# Tuning a nanobody against a helix-turn-helix protein

Our target was a helix-turn-helix domain-containing protein from Lactobacillaceae.

Target sequence: MKIQTLTKEEQRLISFLPAGAERPRSQSELAALLYGNASNENKRKVRKLVNQSILDGAPVGSLHRSYNAGYFLITNEDERLAALQTLRTQSSSLIKRADKLRRTALWTN

Starting nanobody, numbered sequentially along the chain: QVQLVETGGGLVQPGGSLRLSCTASGFIFEINMMTWYRQAPGKQRELVAVILSDGNITNYTDSVRGRFTISRDNTKNMVYLQMNSLKPEDTAVYYCNVNMGSSWGQGTQVTVSS

Co-folded model of the target and the binder:
């Protein structure tokens, strides 16, 4: 059984995540904490870092509500299952859009 | 192979203190973050504390912040949990873990009761 080692940057992300889903930290706030400001470039870096940390085994969860979007450190199984469902929902949405584009006949004309 | 051995649990009165230890082997200890989890009877396992590889940065769940202190000794491959001001709600089996992975030890029982 191999240990999936988290990078120093991923570990810093973990240190700034609130433990639990009650008060997620926004990508703007994380960008400021990790990279010094909340520029669009730094917010993109946060999204990439979160995605990579999940792939590397970190229990990072997300909330996608309009008024309470953000990231948190998953603390229990209920939170893990909720975060998993969020990712599954995003995947389904992307698949639907790709399917619509596949059926577009613009270049056949 | 990853091995994690928790010790230091016991029976203590409310307001008391305990220090848990975790001996780790089978991986490069100093480059990995370490965590403590706990599981109370009838409850799901929950995160308690996290310590980064360099030992200077920690995170805690709200229920233990200010009472528990996680620390590590990279020369001994050990992680510790100092538990002060213990409450009956802290009664649980405590587990250490590496990088929040799937390897678990036997845990150590902490019971806070009068």
């Amino acid at each position: 059984m191999k240990i999936q080692t988290l990078t120093k940057e991923e570990q810093r992300l973990i240190s700034f995540l609130p433990a639990g889903a009650e008060r997620p930290r926004s990508q703007s706030e994380l960008a400021a904490l990790l990279y010094g400001n909340a520029s669009n470039e730094n917010k993109r870096k946060v999204r990439k870092l979160v995605n990579q940390s999940i792939l590397d085994g970190a229990p990072v969860g997300s909330l996608h509500r309009s008024y309470n979007a953000g990231y948190f450190l998953i603390t229990n199984e209920d939170e893990r299952l909720a975060a998993l469902q969020t990712l599954r929902t995003q995947s389904s949405s992307l698949i639907k859009r790709a399917d619509k584009l596949r059926r577009t006949a613009l270049w056949t004309n | 192979q990853v091995q994690l051995v928790e010790t230091g649990g016991g029976l203590v009165q409310p307001g008391g203190s305990l220090r848990l230890s975790c001996t780790a082997s089978g991986f490069i200890f100093e480059i990995n973050m370490m965590t403590w989890y706990r599981q109370a009877p009838g409850k799901q396992r929950e995160l308690v504390a996290v310590i980064l590889s360099d030992g200077n940065i920690t995170n805690y769940t709200d229920s233990v912040r200010g009472r528990f202190t996680i620390s590590r000794d990279n020369t001994k491959n050990m992680v510790y949990l100092q538990m002060n001001s213990l409450k009956p709600e802290d009664t649980a089996v405590y587990y250490c873990n590496v990088n929040m992975g799937s390897s678990w030890g036997q845990g150590t029982q902490v019971t806070v009761s009068s």

Every structure and change in binding you will meet here was computed, and none was checked by experiment.

## 1. p.Asp54Glu

Predicted binding by the p.Asp54Glu variant resembled that of the current lead, our starting design, which we kept. This CDR2 substitution lengthened the side chain while preserving its negative charge, but both residues only grazed target Lys8.

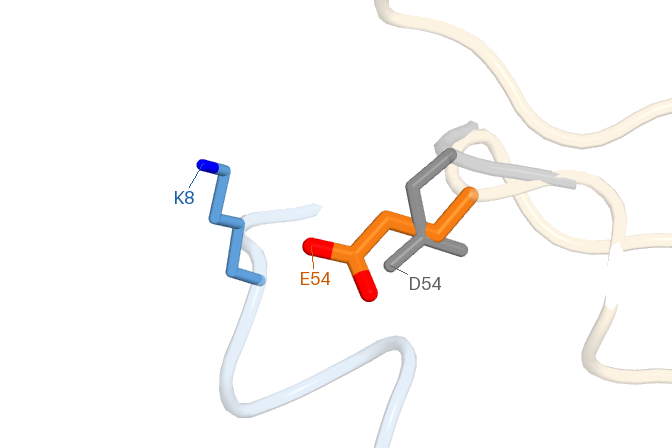
The p.Asp54Glu substitution beside target Lys8, with the old side chain gray, the new one orange and target residues blue. The close-ups each come from a single predicted structure, whose polar contacts are dashed; a bond that most other predictions lack is treated as absent in the text.

## 2. p.Leu52Phe and p.Ser53Asp

Modelling placed p.Leu52Phe with p.Ser53Asp far below the current lead. In CDR2, Leu52 had rested against target Gln11 while Ser53 hydrogen-bonded to it. With a ring and a charge in their places, no reliable pose emerged, and we could not apportion the blame.

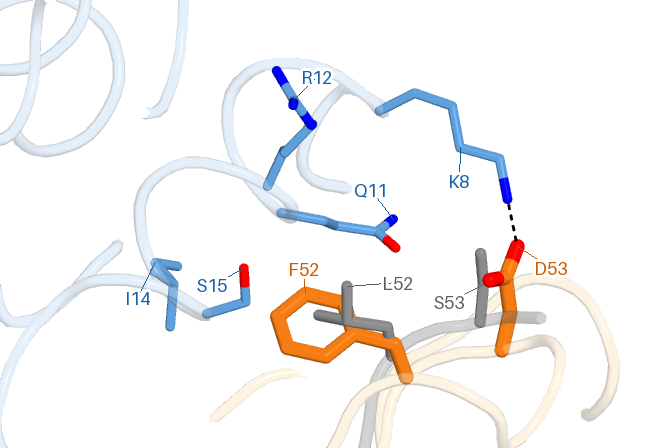
The p.Leu52Phe and p.Ser53Asp substitutions near target Lys8, Gln11 and Ile14.

## 3. p.Ser103Thr

In CDR3, p.Ser103Thr appeared to have no effect on predicted binding, so the lead stood. Serine and threonine both just brushed target Met1, which probably left the added methyl group little to do.

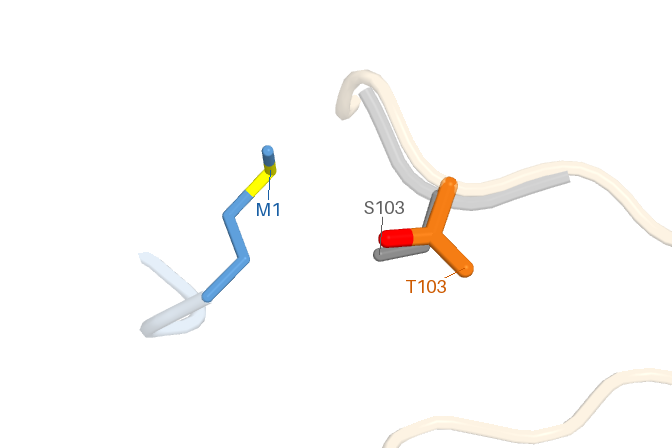
The p.Ser103Thr substitution beside target Met1.

## 4. p.Leu52Arg

Predicted binding by the p.Leu52Arg variant trailed that of the current lead badly. Where leucine had lain against target Gln11, arginine left the complex without a trustworthy model. A long, charged side chain may have been hard to accommodate there.

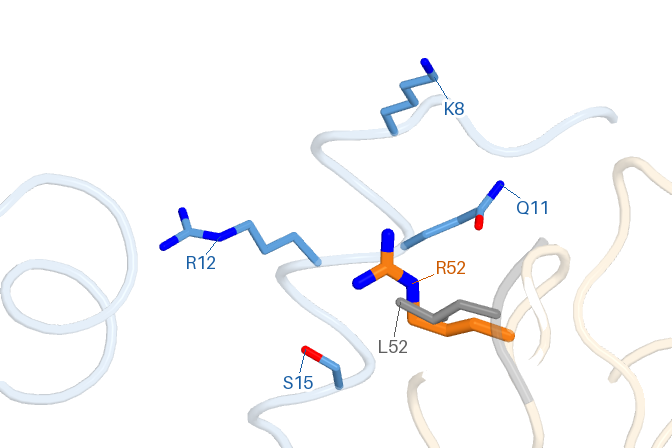
The p.Leu52Arg substitution near target Lys8, Gln11 and Arg12.

## 5. p.Ser53Ala

The calculations put p.Ser53Ala below the current lead. Serine had hydrogen-bonded to target Gln11 through both backbone and side chain, whereas the alanine variant could not be placed with confidence. Only a hydroxyl had gone, suggesting that this small polar group helped seat CDR2.

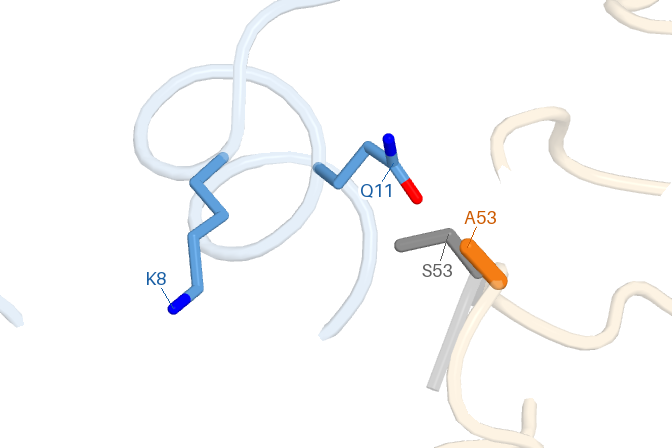
The p.Ser53Ala substitution near target Lys8 and Gln11.

## 6. p.Ile28Thr and p.Val98Phe

Together, p.Ile28Thr and p.Val98Phe appeared to improve predicted binding, and both went into the new lead. Position 28, in CDR1, had no lasting target contact either way, and Phe98, in CDR3, gave up valine's contact with target Ile3.

So look elsewhere. The nanobody's Met33, Val50 and Leu52 gained contacts with target Pro59, Leu73 and Ile14, respectively, while its Val2, Asn32 and Asn99 lost contacts with the target's N-terminal stretch. A shift toward hydrophobic packing may have helped, but neither substitution could be credited alone.

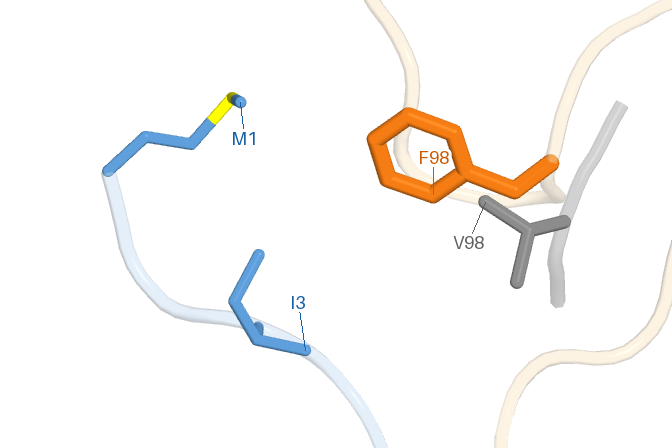
The p.Val98Phe substitution near target Met1 and Ile3.

## 7. p.Met100Lys

Computed binding by the p.Met100Lys variant fell short of the current lead's. This CDR3 methionine had nestled against target Gly57, but lysine only skimmed Gln4, Asp56 and Gly57 on the target. It apparently sacrificed packing without gaining a salt bridge.

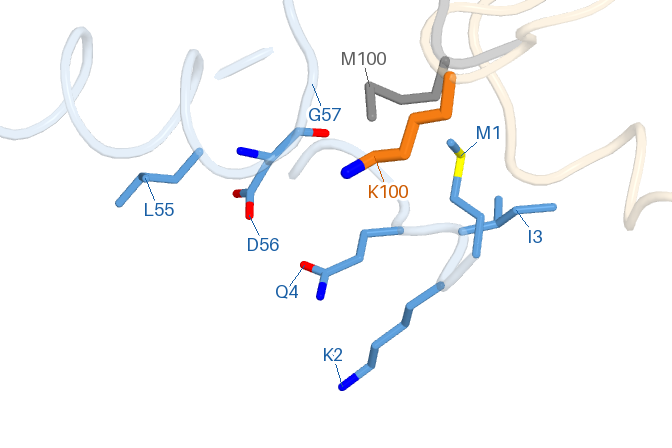
The p.Met100Lys substitution near target Gln4, Asp56 and Gly57.

## 8. p.Leu52Tyr

Prediction placed p.Leu52Tyr far below the current lead. Leucine by now touched both Gln11 and Ile14 on a target helix, and tyrosine yielded no dependable pose. Recall arginine and phenylalanine: this site seemed to have little room for bulk.

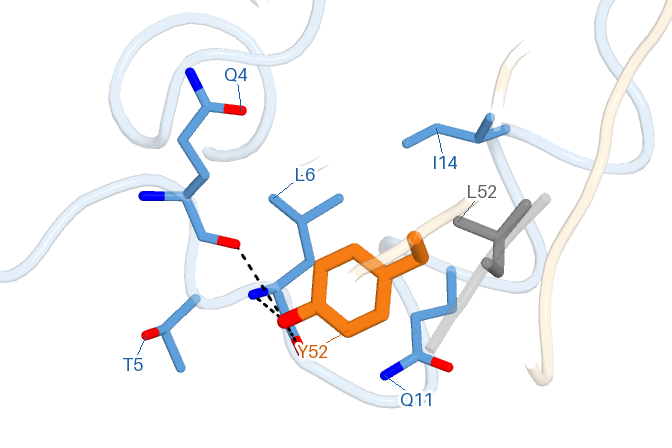
The p.Leu52Tyr substitution near target Leu6, Gln11 and Ile14.

## 9. p.Asp54Leu

The p.Asp54Leu substitution appeared to impair predicted binding. Aspartate had hardly reached target Gln11, whereas leucine leaned on target Lys8 and Gln11 and hydrogen-bonded to the latter through its backbone. The nanobody's Phe27 and Gln44 gained contacts too, but its Asp62 lost a salt bridge to target Arg23. More contact was not enough, perhaps because leucine suited these polar neighbours poorly.

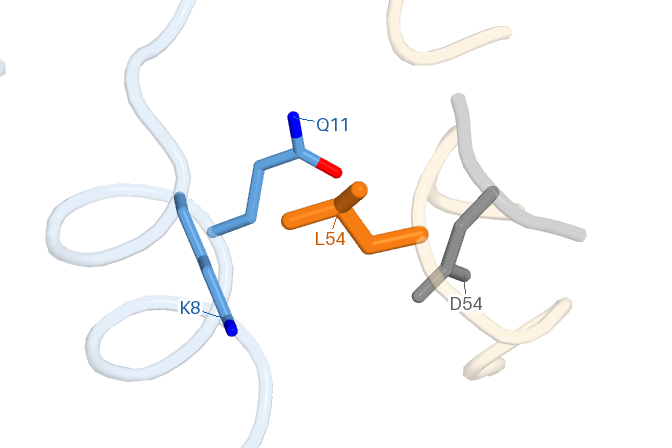
The p.Asp54Leu substitution beside target Lys8 and Gln11.

## 10. p.Leu52Ile and p.Asn99Arg

Predicted binding with p.Leu52Ile and p.Asn99Arg lagged far behind that of the current lead. Ile52 kept target Gln11 but lost Ile14. In CDR3, Asn99 had hydrogen-bonded to the backbone of target Gly57 and touched target Pro59, while arginine held on to nothing. The nanobody's Val50 also left target Leu73, so both loops seemed to loosen.

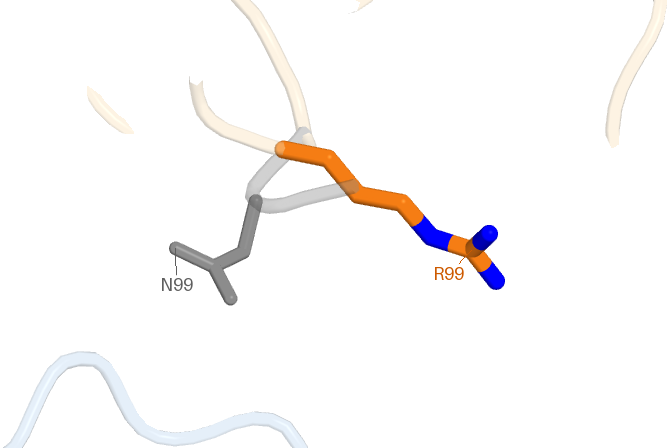
The p.Asn99Arg substitution, with the old binder laid onto the new pose and no target residue close enough to draw.

## 11. p.Ser53Asp and p.Asn99Tyr

Modelling put p.Ser53Asp with p.Asn99Tyr far below the current lead. Asp53 traded serine's hydrogen bond to target Gln11 for a salt bridge to target Lys8. Tyr99 lost asparagine's hydrogen bond and spread across target Leu6, Gly57, Ala58 and Pro59. Meanwhile, the contacts that nanobody Met33, Val50 and Leu52 had gained in step 6 vanished, which may have outweighed the additions.

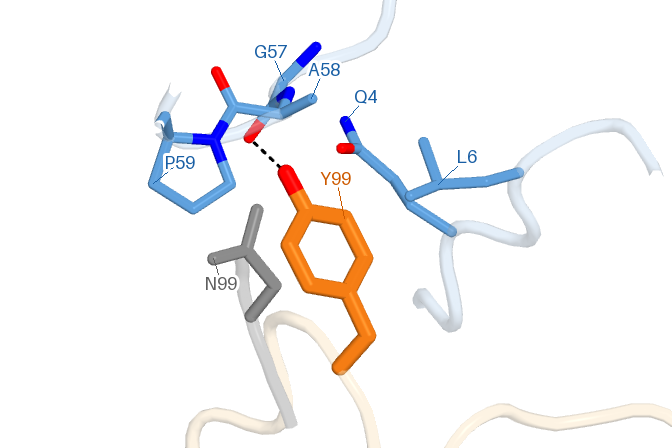
The p.Asn99Tyr substitution near target Leu6, Gly57, Ala58 and Pro59.

## 12. p.Val50Ala and p.Ile57Asn

The CDR2 pair p.Val50Ala and p.Ile57Asn appeared to weaken predicted binding. Ala50 no longer reached target Leu73, and Asn57 only brushed target Ser15, where isoleucine had sat snugly. Nanobody Met33 and Leu52 also lost contacts, and new hydrogen bonds from its Ile31 and Asn99 apparently failed to compensate for the missing hydrophobic surface.

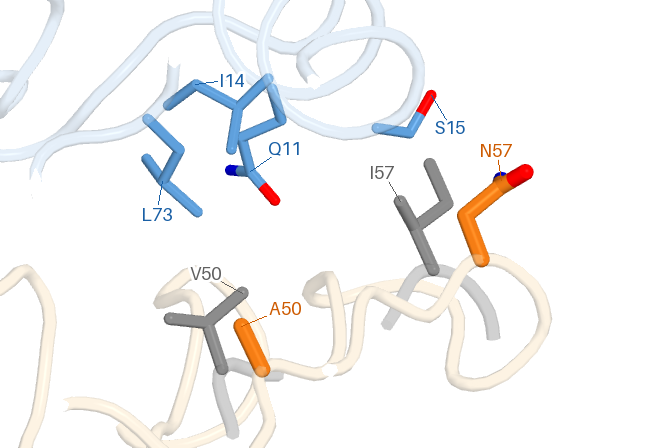
The p.Val50Ala and p.Ile57Asn substitutions near target Ile14, Ser15 and Leu73.

## 13. p.Ser53Lys and p.Phe98Val

Computed binding with p.Ser53Lys and p.Phe98Val fell far short of the current lead's, and the pose became uncertain. Lysine replaced the serine that bonded to target Gln11, while valine reverted a residue with no persistent target contact. The starting design had tolerated Val98, making lysine the likelier cause, though this step did not isolate it.

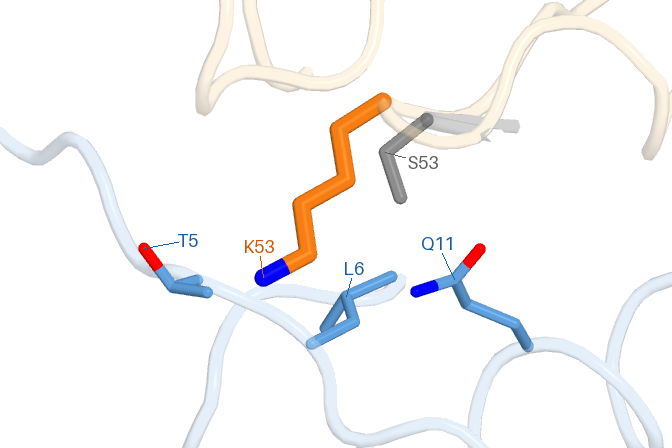
The p.Ser53Lys substitution near target Thr5, Leu6 and Gln11.

## 14. p.Asp54Glu

The calculations placed p.Asp54Glu above the current lead, and we carried it forward. Where aspartate had grazed target Gln11, glutamate settled against it and added a backbone hydrogen bond, although nanobody Asp62 lost its salt bridge to target Arg23.

Leucine had made much the same trade in step 9 and fared worse, so glutamate's combination of reach and charge may have mattered. And remember step 1: this very substitution had been neutral before positions 28 and 98 changed.

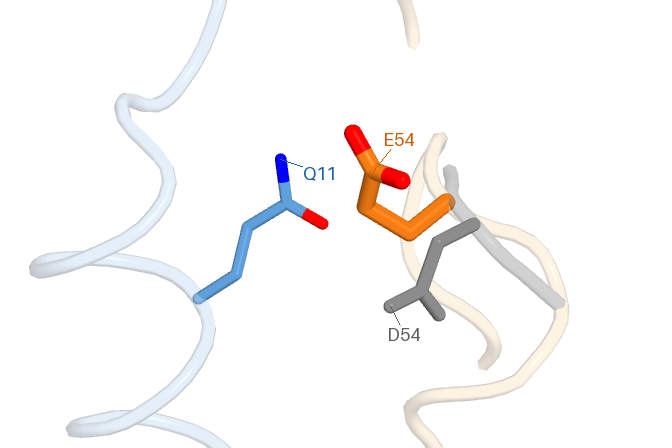
The p.Asp54Glu substitution beside target Gln11.

## 15. p.Ile57Tyr and p.Asn99Phe

Combining p.Ile57Tyr and p.Asn99Phe appeared to impair predicted binding. The nanobody's position 57 moved from target Gln11 to Ser15, and Phe99 exchanged asparagine's hydrogen bond for broad contact with target Leu6, Ile14, Ala58, Pro59 and Leu73. However, nanobody Met33 and Val50 lost their hold on target Pro59 and Leu73, and its Glu54 lost the bond to target Gln11, although Ser53 gained one. As in step 11, a ring at 99 may have displaced useful packing.

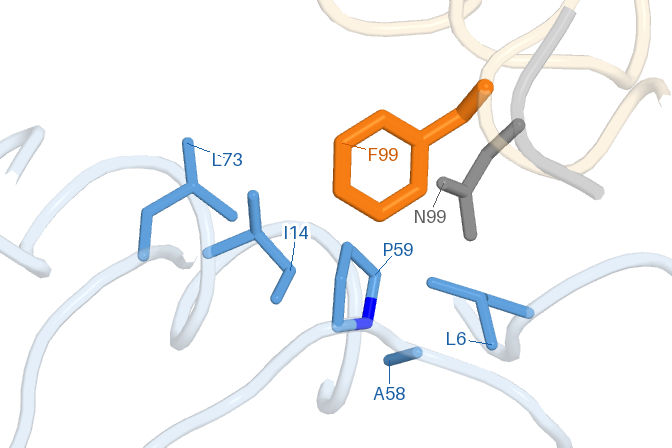
The p.Asn99Phe substitution near target Leu6, Ile14, Pro59 and Leu73, with the old binder laid onto the new pose.

## 16. p.Asn32Thr

Predicted binding by the p.Asn32Thr variant surpassed that of the current lead, which it replaced. This CDR1 asparagine had been without a stable target contact, whereas threonine met target Ile3, plausibly helped by its methyl group. Nanobody Phe27 also reached target Ile3, Met33 regained target Leu6, and Asp62 recovered its salt bridge to target Arg23.

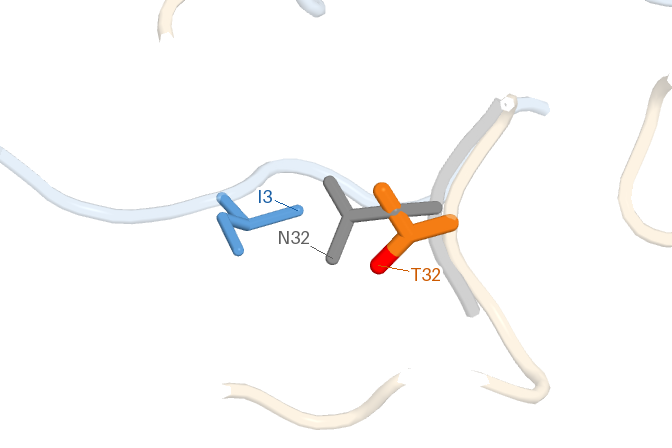
The p.Asn32Thr substitution beside target Ile3.

## 17. p.Glu54Ser and p.Thr58Ile

Prediction put p.Glu54Ser with p.Thr58Ile far below the current lead, with no convincing pose. In CDR2, Glu54 had lain against target Gln11 and bonded to it, while Thr58 had only skimmed target Ser15. Shortening glutamate was a plausible cause, but isoleucine could also have disturbed the loop.

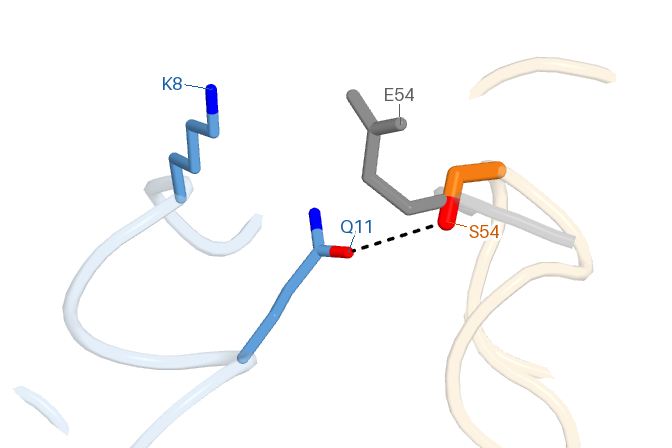
The p.Glu54Ser substitution near target Lys8 and Gln11.

## 18. p.Leu52Met and p.Asn59Met

The CDR2 substitutions p.Leu52Met and p.Asn59Met appeared to reduce predicted binding. Met52 preserved leucine's contacts with target Gln11 and Ile14. Met59 touched target Ile14, Ser15 and Leu73, but could not reproduce asparagine's hydrogen bonds to the backbone of target Ile14 and Leu17. Those bonds may have steadied the interface, since nanobody Met33, Val50 and Ser53 each lost a contact too.

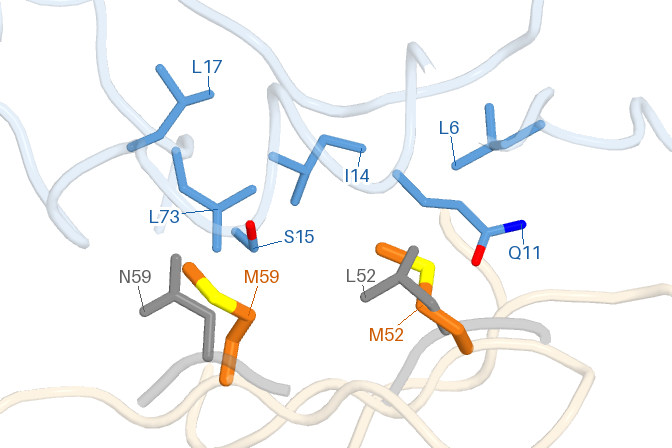
The p.Leu52Met and p.Asn59Met substitutions near target Gln11, Ile14, Leu17 and Leu73.

## What this target wants

The best design came from step 16 and carried p.Ile28Thr, p.Asn32Thr, p.Asp54Glu and p.Val98Phe. Its predicted binding was far better than the starting design's, with moderate confidence in the modelled interface.

Final nanobody: QVQLVETGGGLVQPGGSLRLSCTASGFTFEITMMTWYRQAPGKQRELVAVILSEGNITNYTDSVRGRFTISRDNTKNMVYLQMNSLKPEDTAVYYCNFNMGSSWGQGTQVTVSS

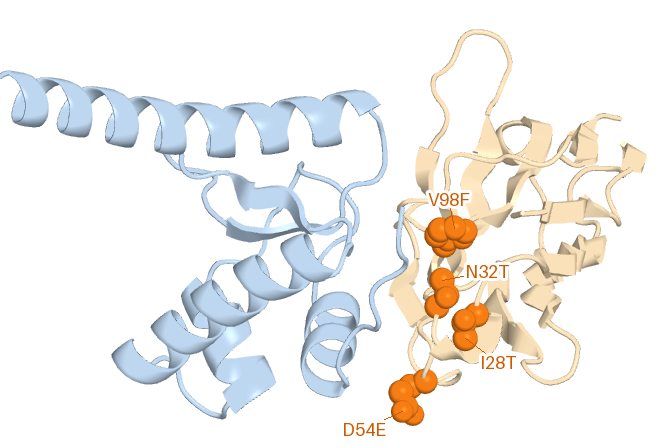
The final complex, with the target pale blue, the nanobody pale orange and side chains that differ from the start shown as orange spheres.

So what should you take away? Around target Gln11 and Ile14, the predictions favored a closely fitted CDR2: leucine at 52, a small hydroxyl at 53 and glutamate at 54. They also favored nonpolar packing, with nanobody Phe27, Thr32 and Phe98 against target Ile3, Met33 against target Leu6, Ile14 and Pro59, and Val50 against target Leu73.

The favored designs kept asparagines at nanobody positions 59 and 99 for bonding to the target backbone, though these were only replaced in paired substitutions. The framework contributed too, without being varied: Gln44 and Leu47 engaged target Leu73 and Thr75 to Asp78, and Asp62 paired with target Arg23.

In the nanobody, the predictions argued against arginine or tyrosine at 52, alanine at 53, leucine at 54 and lysine at 100, and more tentatively against charges at 53 and bulky residues at 99. Above all, they favored adding contacts while preserving the packing and hydrogen bonds already in place.